Q: The target is small ribosomal subunit protein bS6 from Mycoplasmatota: MTKYEIMFIIRPTTPEETRQALIEEFQNIFTSRDSEVVKVDTWGLRDMAYEIQKHRKGYYVVMDVKATEEARAEFDRVIALREDVIRHIMIKDVR

The starting antibody Fv, numbered sequentially along each chain: VH: QVQLQESGAEVMKPGASVKISCKATGYVRLFNLLEWVKQRPGHGLEWIGEILPFFGSTYYNEKFKGKATFTADTSSNTAYMQLSSLTSEDSAVYYCARHEDNSLYWGQGTTLTVSS VL: DIELTQSPATLSVTPGDSVSLSCRASQSVESYLHWYQQKSHESPRLLIKYASTLESGIPSRFSGSGSGTDFTLSINSVETEDFGMYFCQQSYRIPLTFGGGTKLEIK

Backbone model:
């Protein structure tokens, strides 16, 4: 398994309940595919360095995972389809 | 566990500048978020701003724009706050804090005294 | 900015008493409200996160409740080590803001 750090940004207009369900869905992608979610760290609503899709604020979430390639690939596929996620970054932790 | 260690107490004259350091030890994530907070008697706790060291991104409370400047050295896991044009109102304890589980975990604080 | 108002400003009690400290937000912070203890000459210590979740290593006599705008920190049977300052802090949006604090002191 490979360690990754993920940051994703949810629209500031997404309701809390939907936001929580989305974060849970992303966690389930890993936990159902022989992977581990080590930590979920919600930074909350924050200003962005520049405007994305007419928003200058976003709801930031950071996830640390140990993932199989299957889980990594499925996460990339699913998160790209979620309209409520306006940006994400996934970095391999080569420690 | 990540621990934060700030630089030692400072005594400065009005008009000078000071740079306070905050070193993180232990396992430090690539995506981390550090907060800076000021505490004076009678003024409570004031959020100065934050830095995302991986991106070099900074966000300042409007009250501290022009007063505080944040930098970070990711190779040493050390963040810095520079305070410029010091006045007696800058005399305070300054904390760095790491953001985890939407909560703050605090360094030991740096006492700054500005006097003539 | 989200203003946090703590009451009372000072609470004088005898060890063994049970107390409640109030924090009221000027607008909803959902459950993104945290409680810290600060003793003299020390940095703040996290007690309660997300309004009601007890931080690991904190005695069970501490508890938190509330959501939205009204929050309470309760201490059941205050001990001598509990005297000090208590702050609430919201993390719902920046700028992060803190309550003015409640001083818990010996009667």
């Amino acid at each position: 398994m490979t360690k990754y750090e993920i940051m994703f940004i949810i629209r500031p207009t997404t309701p809390e309940e939907t936001r929580q369900a989305l974060i849970e869905e992303f966690q389930n992608i890993f936990t159902s595919r022989d992977s581990e979610v080590v930590k979920v760290d919600t930074w909350g609503l924050r200003d962005m360095a520049y405007e994305i899709q007419k928003h200058r604020k976003g709801y930031y979430v950071v996830m640390d995972v140990k993932a199989t390639e299957e889980a990594r690939a499925e996460f990339d596929r699913v998160i790209a389809l979620r309209e409520d996620v306006i940006r994400h970054i996934m970095i391999k932790d080569v420690r | 566990q990540v621990q934060l260690q700030e630089s030692g107490a400072e005594v400065m004259k009005p008009g000078a500048s000071v740079k306070i350091s905050c070193k993180a030890t232990g396992y430090v994530r690539l995506f981390n978020l550090l907060e800076w907070v000021k505490q004076r008697p009678g003024h409570g706790l004031e959020w100065i701003g934050e830095i995302l060291p991986f991106f070099g991104s900074t966000y300042y409370n409007e009250k501290f724009k022009g007063k505080a400047t944040f930098t970070a050295d990711t190779s040493s896991n050390t963040a810095y706050m520079q305070l410029s044009s010091l006045t007696s109102e800058d005399s305070a304890v300054y904390y760095c804090a790491r953001h985890e589980d939407n909560s703050l975990y605090w360094g030991q604080g740096t006492t700054l005294t500005v006097s003539s | 900015d989200i203003e946090l108002t703590q009451s009372p400003a000072t609470l004088s009690v005898t060890p063994g008493d049970s107390v409640s400290l109030s924090c009221r937000a000027s607008q909803s912070v959902e459950s993104y409200l945290h409680w810290y203890q600060q003793k003299s000459h020390e940095s703040p210590r996290l007690l309660i996160k997300y309004a009601s979740t007890l931080e690991s290593g904190i005695p069970s006599r501490f508890s938190g409740s509330g959501s939205g705008t009204d929050f309470t920190l309760s201490i059941n049977s205050v001990e001598t080590e509990d005297f000090g300052m208590y702050f609430c802090q919201q993390s719902y949006r920046i700028p992060l803001t803190f309550g003015g604090g409640t001083k818990l002191e010996i009667k």

A: All structures and binding effects here are computed, not measured.

Q: What happens with VH R29K, VH L52K and VL L96Y?

A: Computed binding goes down sharply, and the mutant cannot be placed reliably. In CDR-H1, VH R29 forms salt bridges with target D41 and D64, which lysine may not reproduce. VH L52K puts a charge where leucine meets target W43, while VL L96 only grazes target R46.

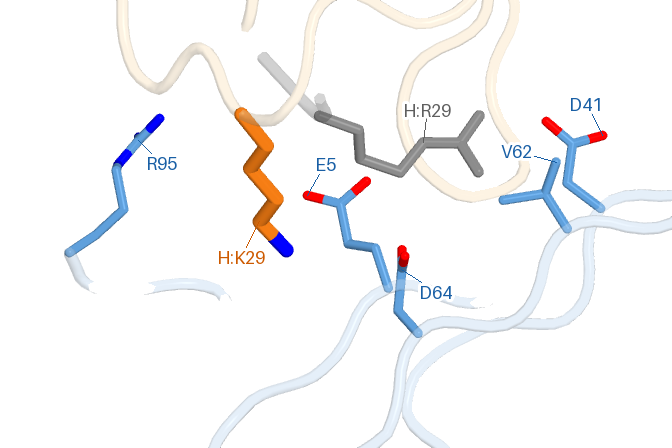
VH R29K near target E5, D41 and D64, overlaid on the earlier pose, with the old side chain gray, the new orange and the target blue. Dashes in these pictures mark polar contacts in a single prediction; the description keeps to bonds found in a majority of the models.

Q: And VH Y27H with VL Y92R?

A: This ranks far lower, with no dependable structure. VH Y27 hydrogen-bonds to target D93 and rests against R95, a reach histidine may lack. VL Y92, in CDR-L3, bonds to target L45 backbone to backbone, so its contacts don't explain the drop.

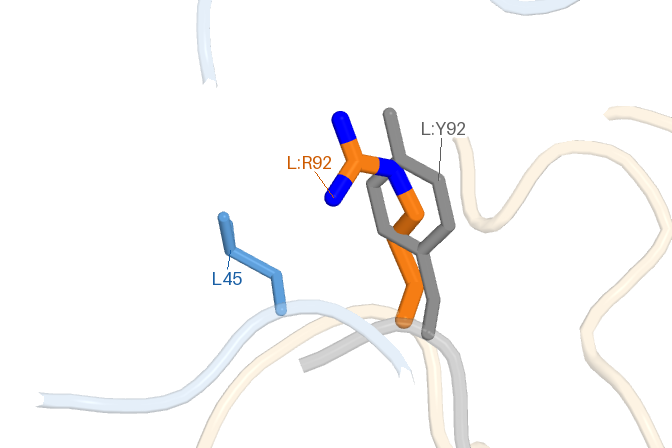
VL Y92R beside target L45, overlaid on the earlier pose.

Q: What about VH D101Q and N102H, in CDR-H3?

A: The ranking is about the same. VH Q101 trades a salt bridge with target K39 for a hydrogen bond to the V40 backbone, keeping its own backbone bond to D41. VH H102, like asparagine, bonds to target T42. These exchanges may balance out, so the starting design stays.

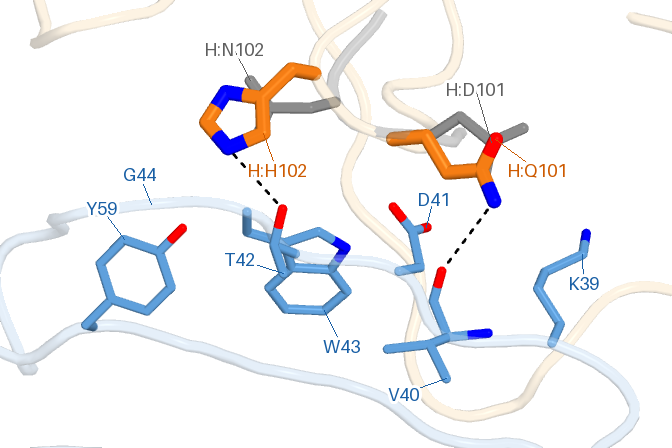
VH D101Q and N102H along target K39, V40, D41 and T42.

Q: How do VH F31V, L33E and Y59H fare?

A: They are expected to reduce affinity greatly, and the binding position is uncertain. VH F31 covers a largely hydrophobic patch of target strands, including M7, V62, I89 and I91, which valine may underfill. VH L33E places a charge by target W43, and VH Y59H shrinks the ring against target D47.

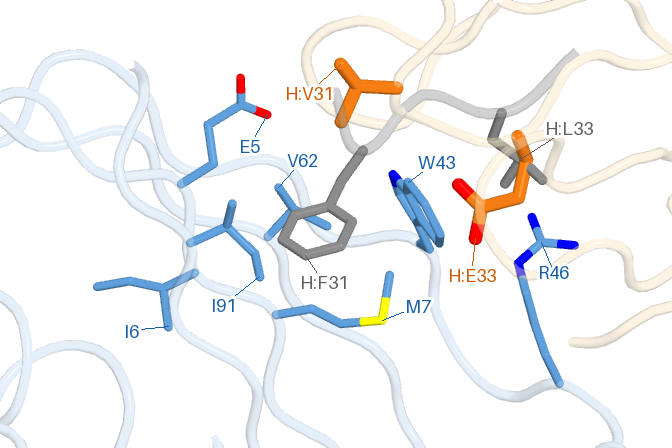
VH F31V and L33E by target M7, W43, R46 and V62, overlaid on the earlier pose.

Q: Take VH H99F, VH N102D and VL E30D.

A: The mutant ranks much worse and has no trustworthy placement. Phenylalanine cannot make VH H99's hydrogen bond to target R46. VH N102D adds negative charge near target D41, and VL E30D shortens a salt-bridge partner of target R19. Any of these could contribute.

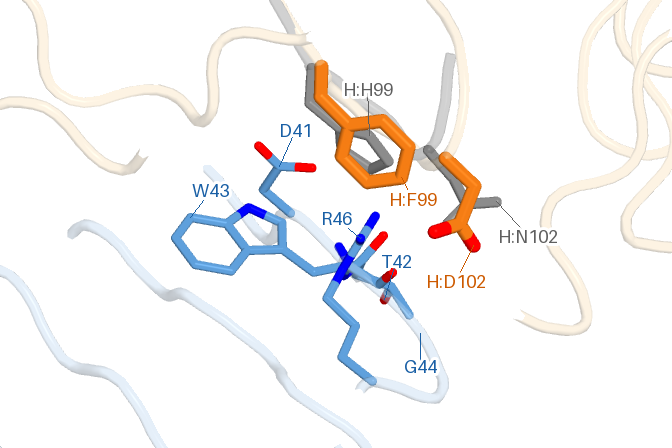
VH H99F and N102D near target D41, T42, W43 and R46, overlaid on the earlier pose.

Q: What follows from VH R29L, VH E50D and VL E30S?

A: Computed binding goes far down, leaving the arrangement unresolved. Leucine and serine cannot form the salt bridges from VH R29 to target D41 and D64, or from VL E30 to target R19. In CDR-H2, aspartate may fall short of target R46, which VH E50 pairs with.

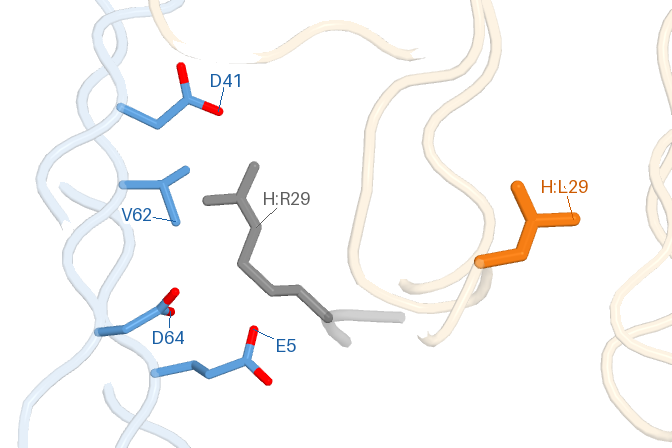
VH R29L facing target D41 and D64, overlaid on the earlier pose.

Q: And VH R29I, L33M and E100D?

A: These rank far lower, without a credible complex. VH L33M stays hydrophobic beside target W43, and VH E100D keeps a charge for target K39 but with less reach. Isoleucine cannot pair with target D41 and D64, making the loss of VH R29 a plausible cause.

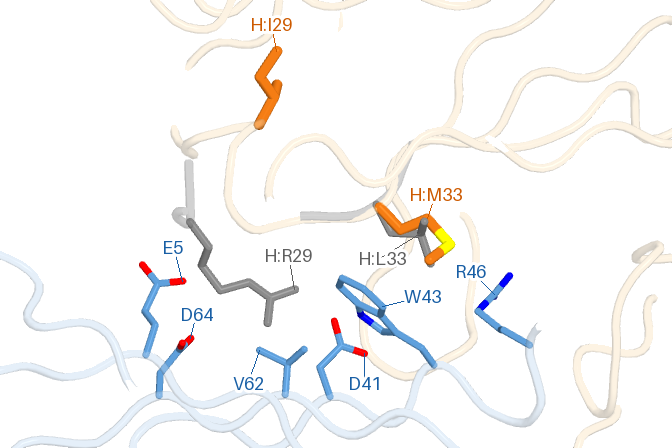
VH R29I and L33M near target D41, W43 and D64, overlaid on the earlier pose.

Q: What do VH D101K and VL Y50T do?

A: The pair ranks worse, and the antibody sits differently. VH K101 loses aspartate's bonds to target K39 and D41 and merely brushes D47, perhaps because K39 repels it. In CDR-L2, VL Y50T removes only a faint contact with target T42.

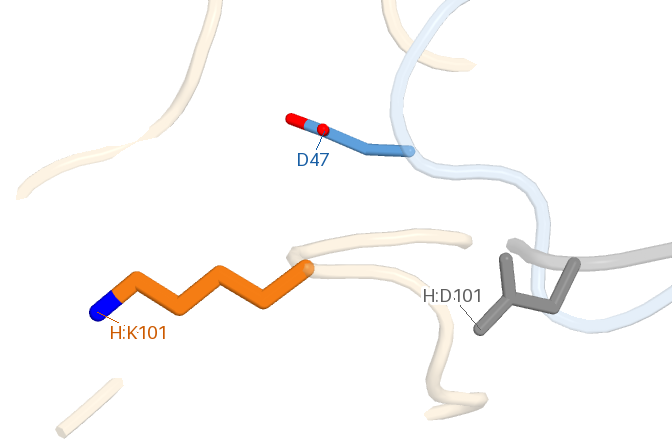
VH D101K near target D47, with the old binder overlaid on the new pose.

Q: How about VH F31W with E50I?

A: A large reduction in affinity is expected, and no reliable structure emerges. Tryptophan may crowd phenylalanine's site among target M7, V62 and I91, while isoleucine cannot make VH E50's salt bridge to target R46.

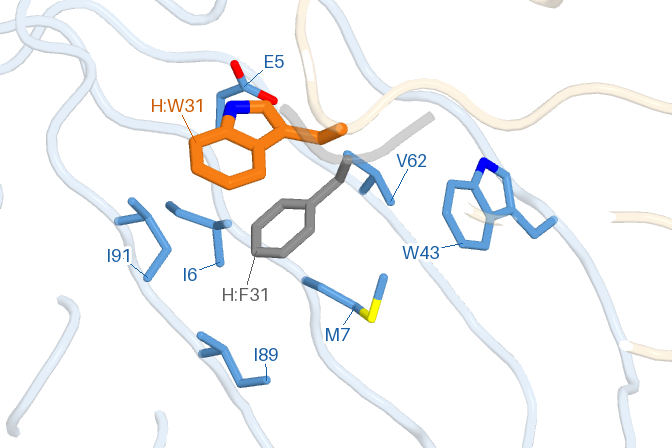
VH F31W among target M7, V62 and I91, overlaid on the earlier pose.

Q: And VH F31N with E35D?

A: Computed binding goes down steeply. VH N31 keeps the backbone bond to target E5, but of the hydrophobic patch it touches only V62. VH D35 loses the salt bridge to target R46. A small polar amide probably covers the patch poorly, though the effects aren't separated.

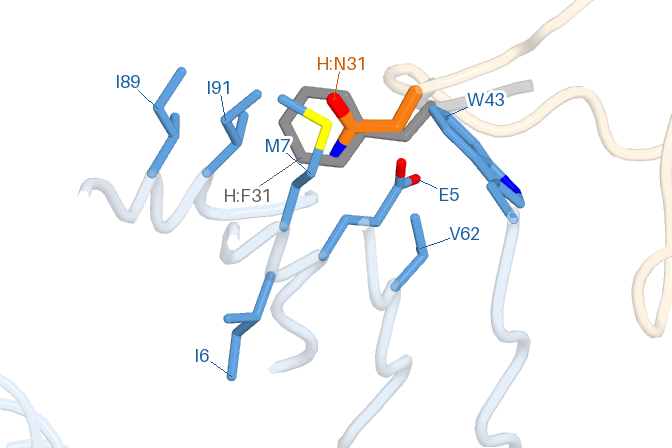
VH F31N near target E5, M7, V62 and I91.

Q: What comes of VH E35N, VL R93F and VL L96F?

A: The ranking hardly moves, so the starting design stays. In CDR-L3, VL F93 lies against target L45 as arginine does, and VL F96 still only grazes target R46. VH N35 gives up the R46 salt bridge, suggesting that it is dispensable or offset here.

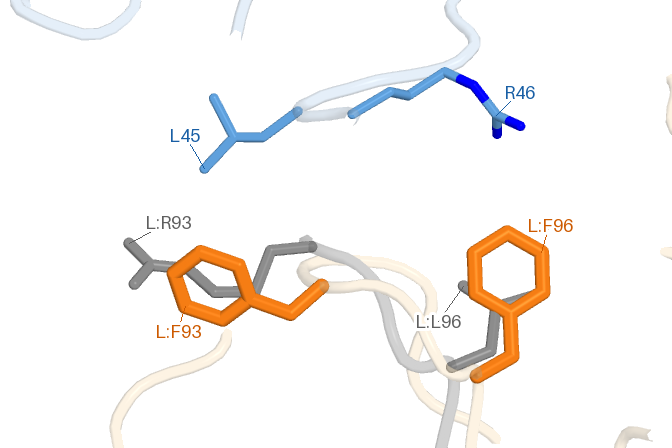
VL R93F and L96F by target L45 and R46.

Q: Consider VH L30R, VH F31H and VL Y50T.

A: This mutant ranks higher and becomes the best design so far. VH R30 keeps its backbone bond to target E5 and now lies against I91. VH H31 retains target M7 and V62, gives up I6, I89 and I91, and adds W43 and a side-chain hydrogen bond to E5. Histidine may suit this border between polar and hydrophobic surface, but no mutation is isolated. VL T50 makes no lasting contact.

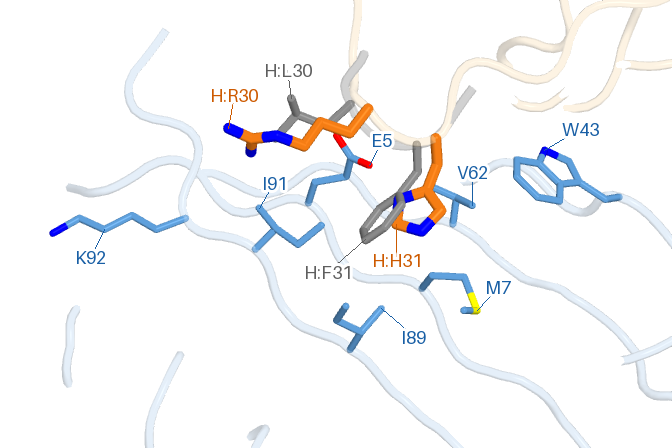
VH L30R and F31H near target E5, M7, W43 and I91.

Q: On that design, what about VH S103G and VL Y32L?

A: Computed binding goes up, and both carry forward. VH G103 drops a faint contact with target D41, while VL L32, in CDR-L1, keeps target T42 but leaves G44. These losses don't explain the gain. Smaller residues may let neighbors settle, since VH H31 now meets target I91 and VL Y92 leans on target L45.

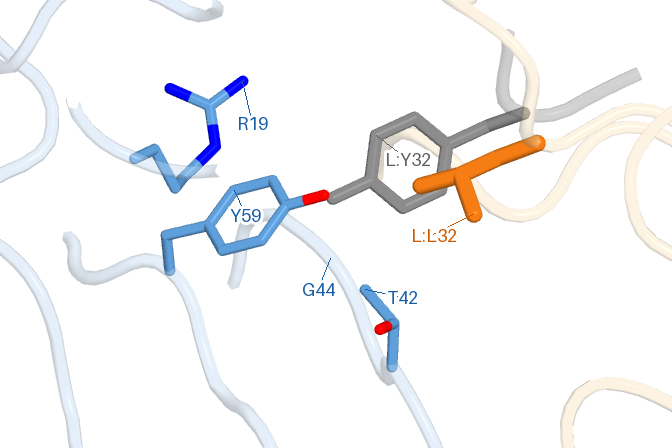
VL Y32L beside target T42 and G44.

Q: Then VH H31L and VL S91G?

A: Together they are expected to enhance affinity, giving a new best design so far. VH L31 loses the side-chain bond to target E5 but keeps the backbone bond and contacts with M7, W43, V62 and I91, nonpolar neighbors that plausibly suit leucine. VL G91, like serine, only skims target W43 and G44. Elsewhere, VH V28 gains a backbone bond to target R95.

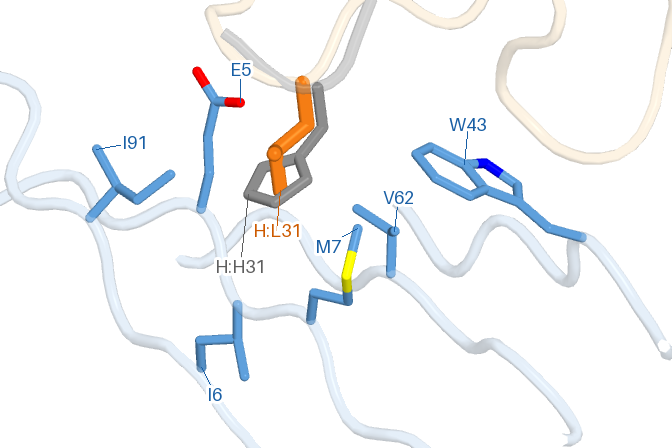
VH H31L among target E5, M7, W43, V62 and I91.

Q: What happens on adding VH L33F and D101T?

A: The mutant ranks far worse. VH F33 touches target R46 as well as W43, but VH L52 loses W43, possibly through crowding. VH T101 gives up aspartate's backbone bond to target D41 and scarcely meets K39, which may loosen CDR-H3.

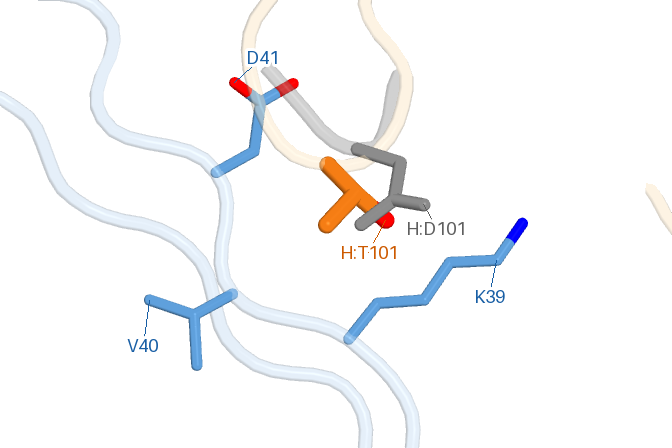
VH D101T by target K39, V40 and D41.

Q: And VH Y59Q, VH D101Y and VL G91L?

A: Computed binding goes down. VH Q59 keeps a bond to the target D47 backbone, and VL L91 makes only glancing contacts. VH Y101 leaves target K39 and D41 to hydrogen-bond with E5 and D93. That shift may be costly, as VH H99 loses target W43 and VH R30 loses target I91.

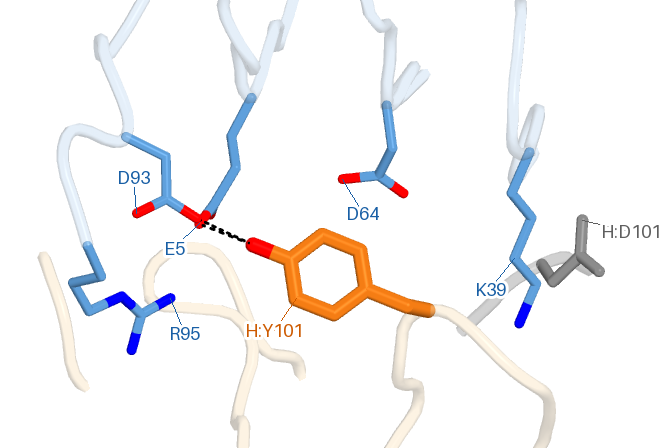
VH D101Y near target E5, D64 and D93, with the old binder overlaid on the new pose.

Q: What about VL E30I, Y92H and L96S?

A: This ranks lower. VL I30 removes a like-charge clash with target E16, but also the R19 salt bridge. VL H92 keeps the backbone bond to target L45 while its ring rests on target Y59 instead, and VL S96 loses a faint touch on target R46. Several small losses may add up.

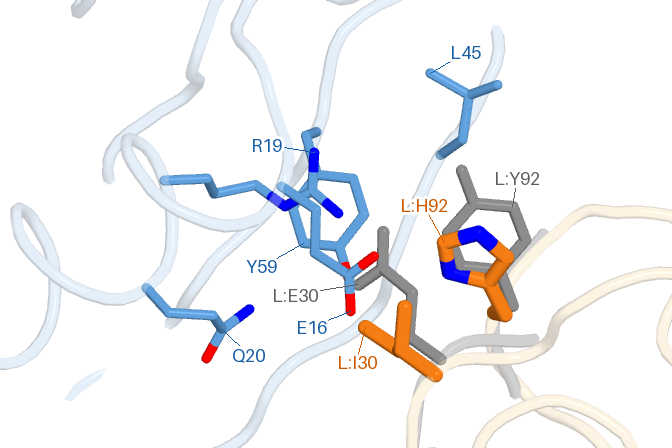
VL E30I and Y92H near target E16, R19, L45 and Y59.

Q: Which design is best overall?

A: The one with VH L30R, F31L and S103G and VL Y32L, Y50T and S91G. It ranks far higher than the start, with a confidently predicted interface: VH: QVQLQESGAEVMKPGASVKISCKATGYVRRLNLLEWVKQRPGHGLEWIGEILPFFGSTYYNEKFKGKATFTADTSSNTAYMQLSSLTSEDSAVYYCARHEDNGLYWGQGTTLTVSS VL: DIELTQSPATLSVTPGDSVSLSCRASQSVESLLHWYQQKSHESPRLLIKTASTLESGIPSRFSGSGSGTDFTLSINSVETEDFGMYFCQQGYRIPLTFGGGTKLEIK

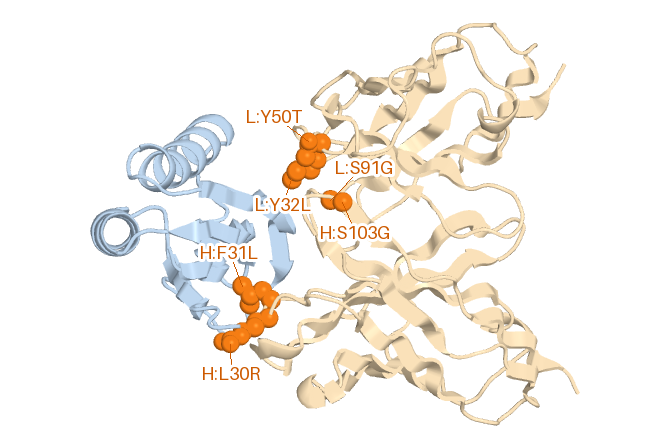
The final complex, with the target pale blue, the binder pale orange and changed side chains as orange spheres.

Q: What does this target want from a binder?

A: The predictions favor hydrophobic cover of the target's strands, ringed by charge pairs, though mutations came in groups and individual roles are inferred. Leucine suits VH 31 against target M7, W43, V62 and I91, with VH R30 alongside, VH L33 and L52 on target W43, and VH F54 and F55 near target I89.

Around this, they favor arginine at VH 29 for target D41 and D64, and glutamate at VH 50 for target R46 and VH 100 for target K39. Backbone bonds run from VH 30 and 31 to target E5, VH 101 to target D41, and VL 92 and 94 to target L45. Aspartate or glutamine serves at VH 101, and smaller residues fit at VH 103 and VL 32, 50 and 91.

Mutants rank worse when they replace VH R29, E50 or L33, put valine, asparagine or tryptophan at VH 31, or put lysine, threonine or tyrosine at VH 101, so those are the changes to avoid.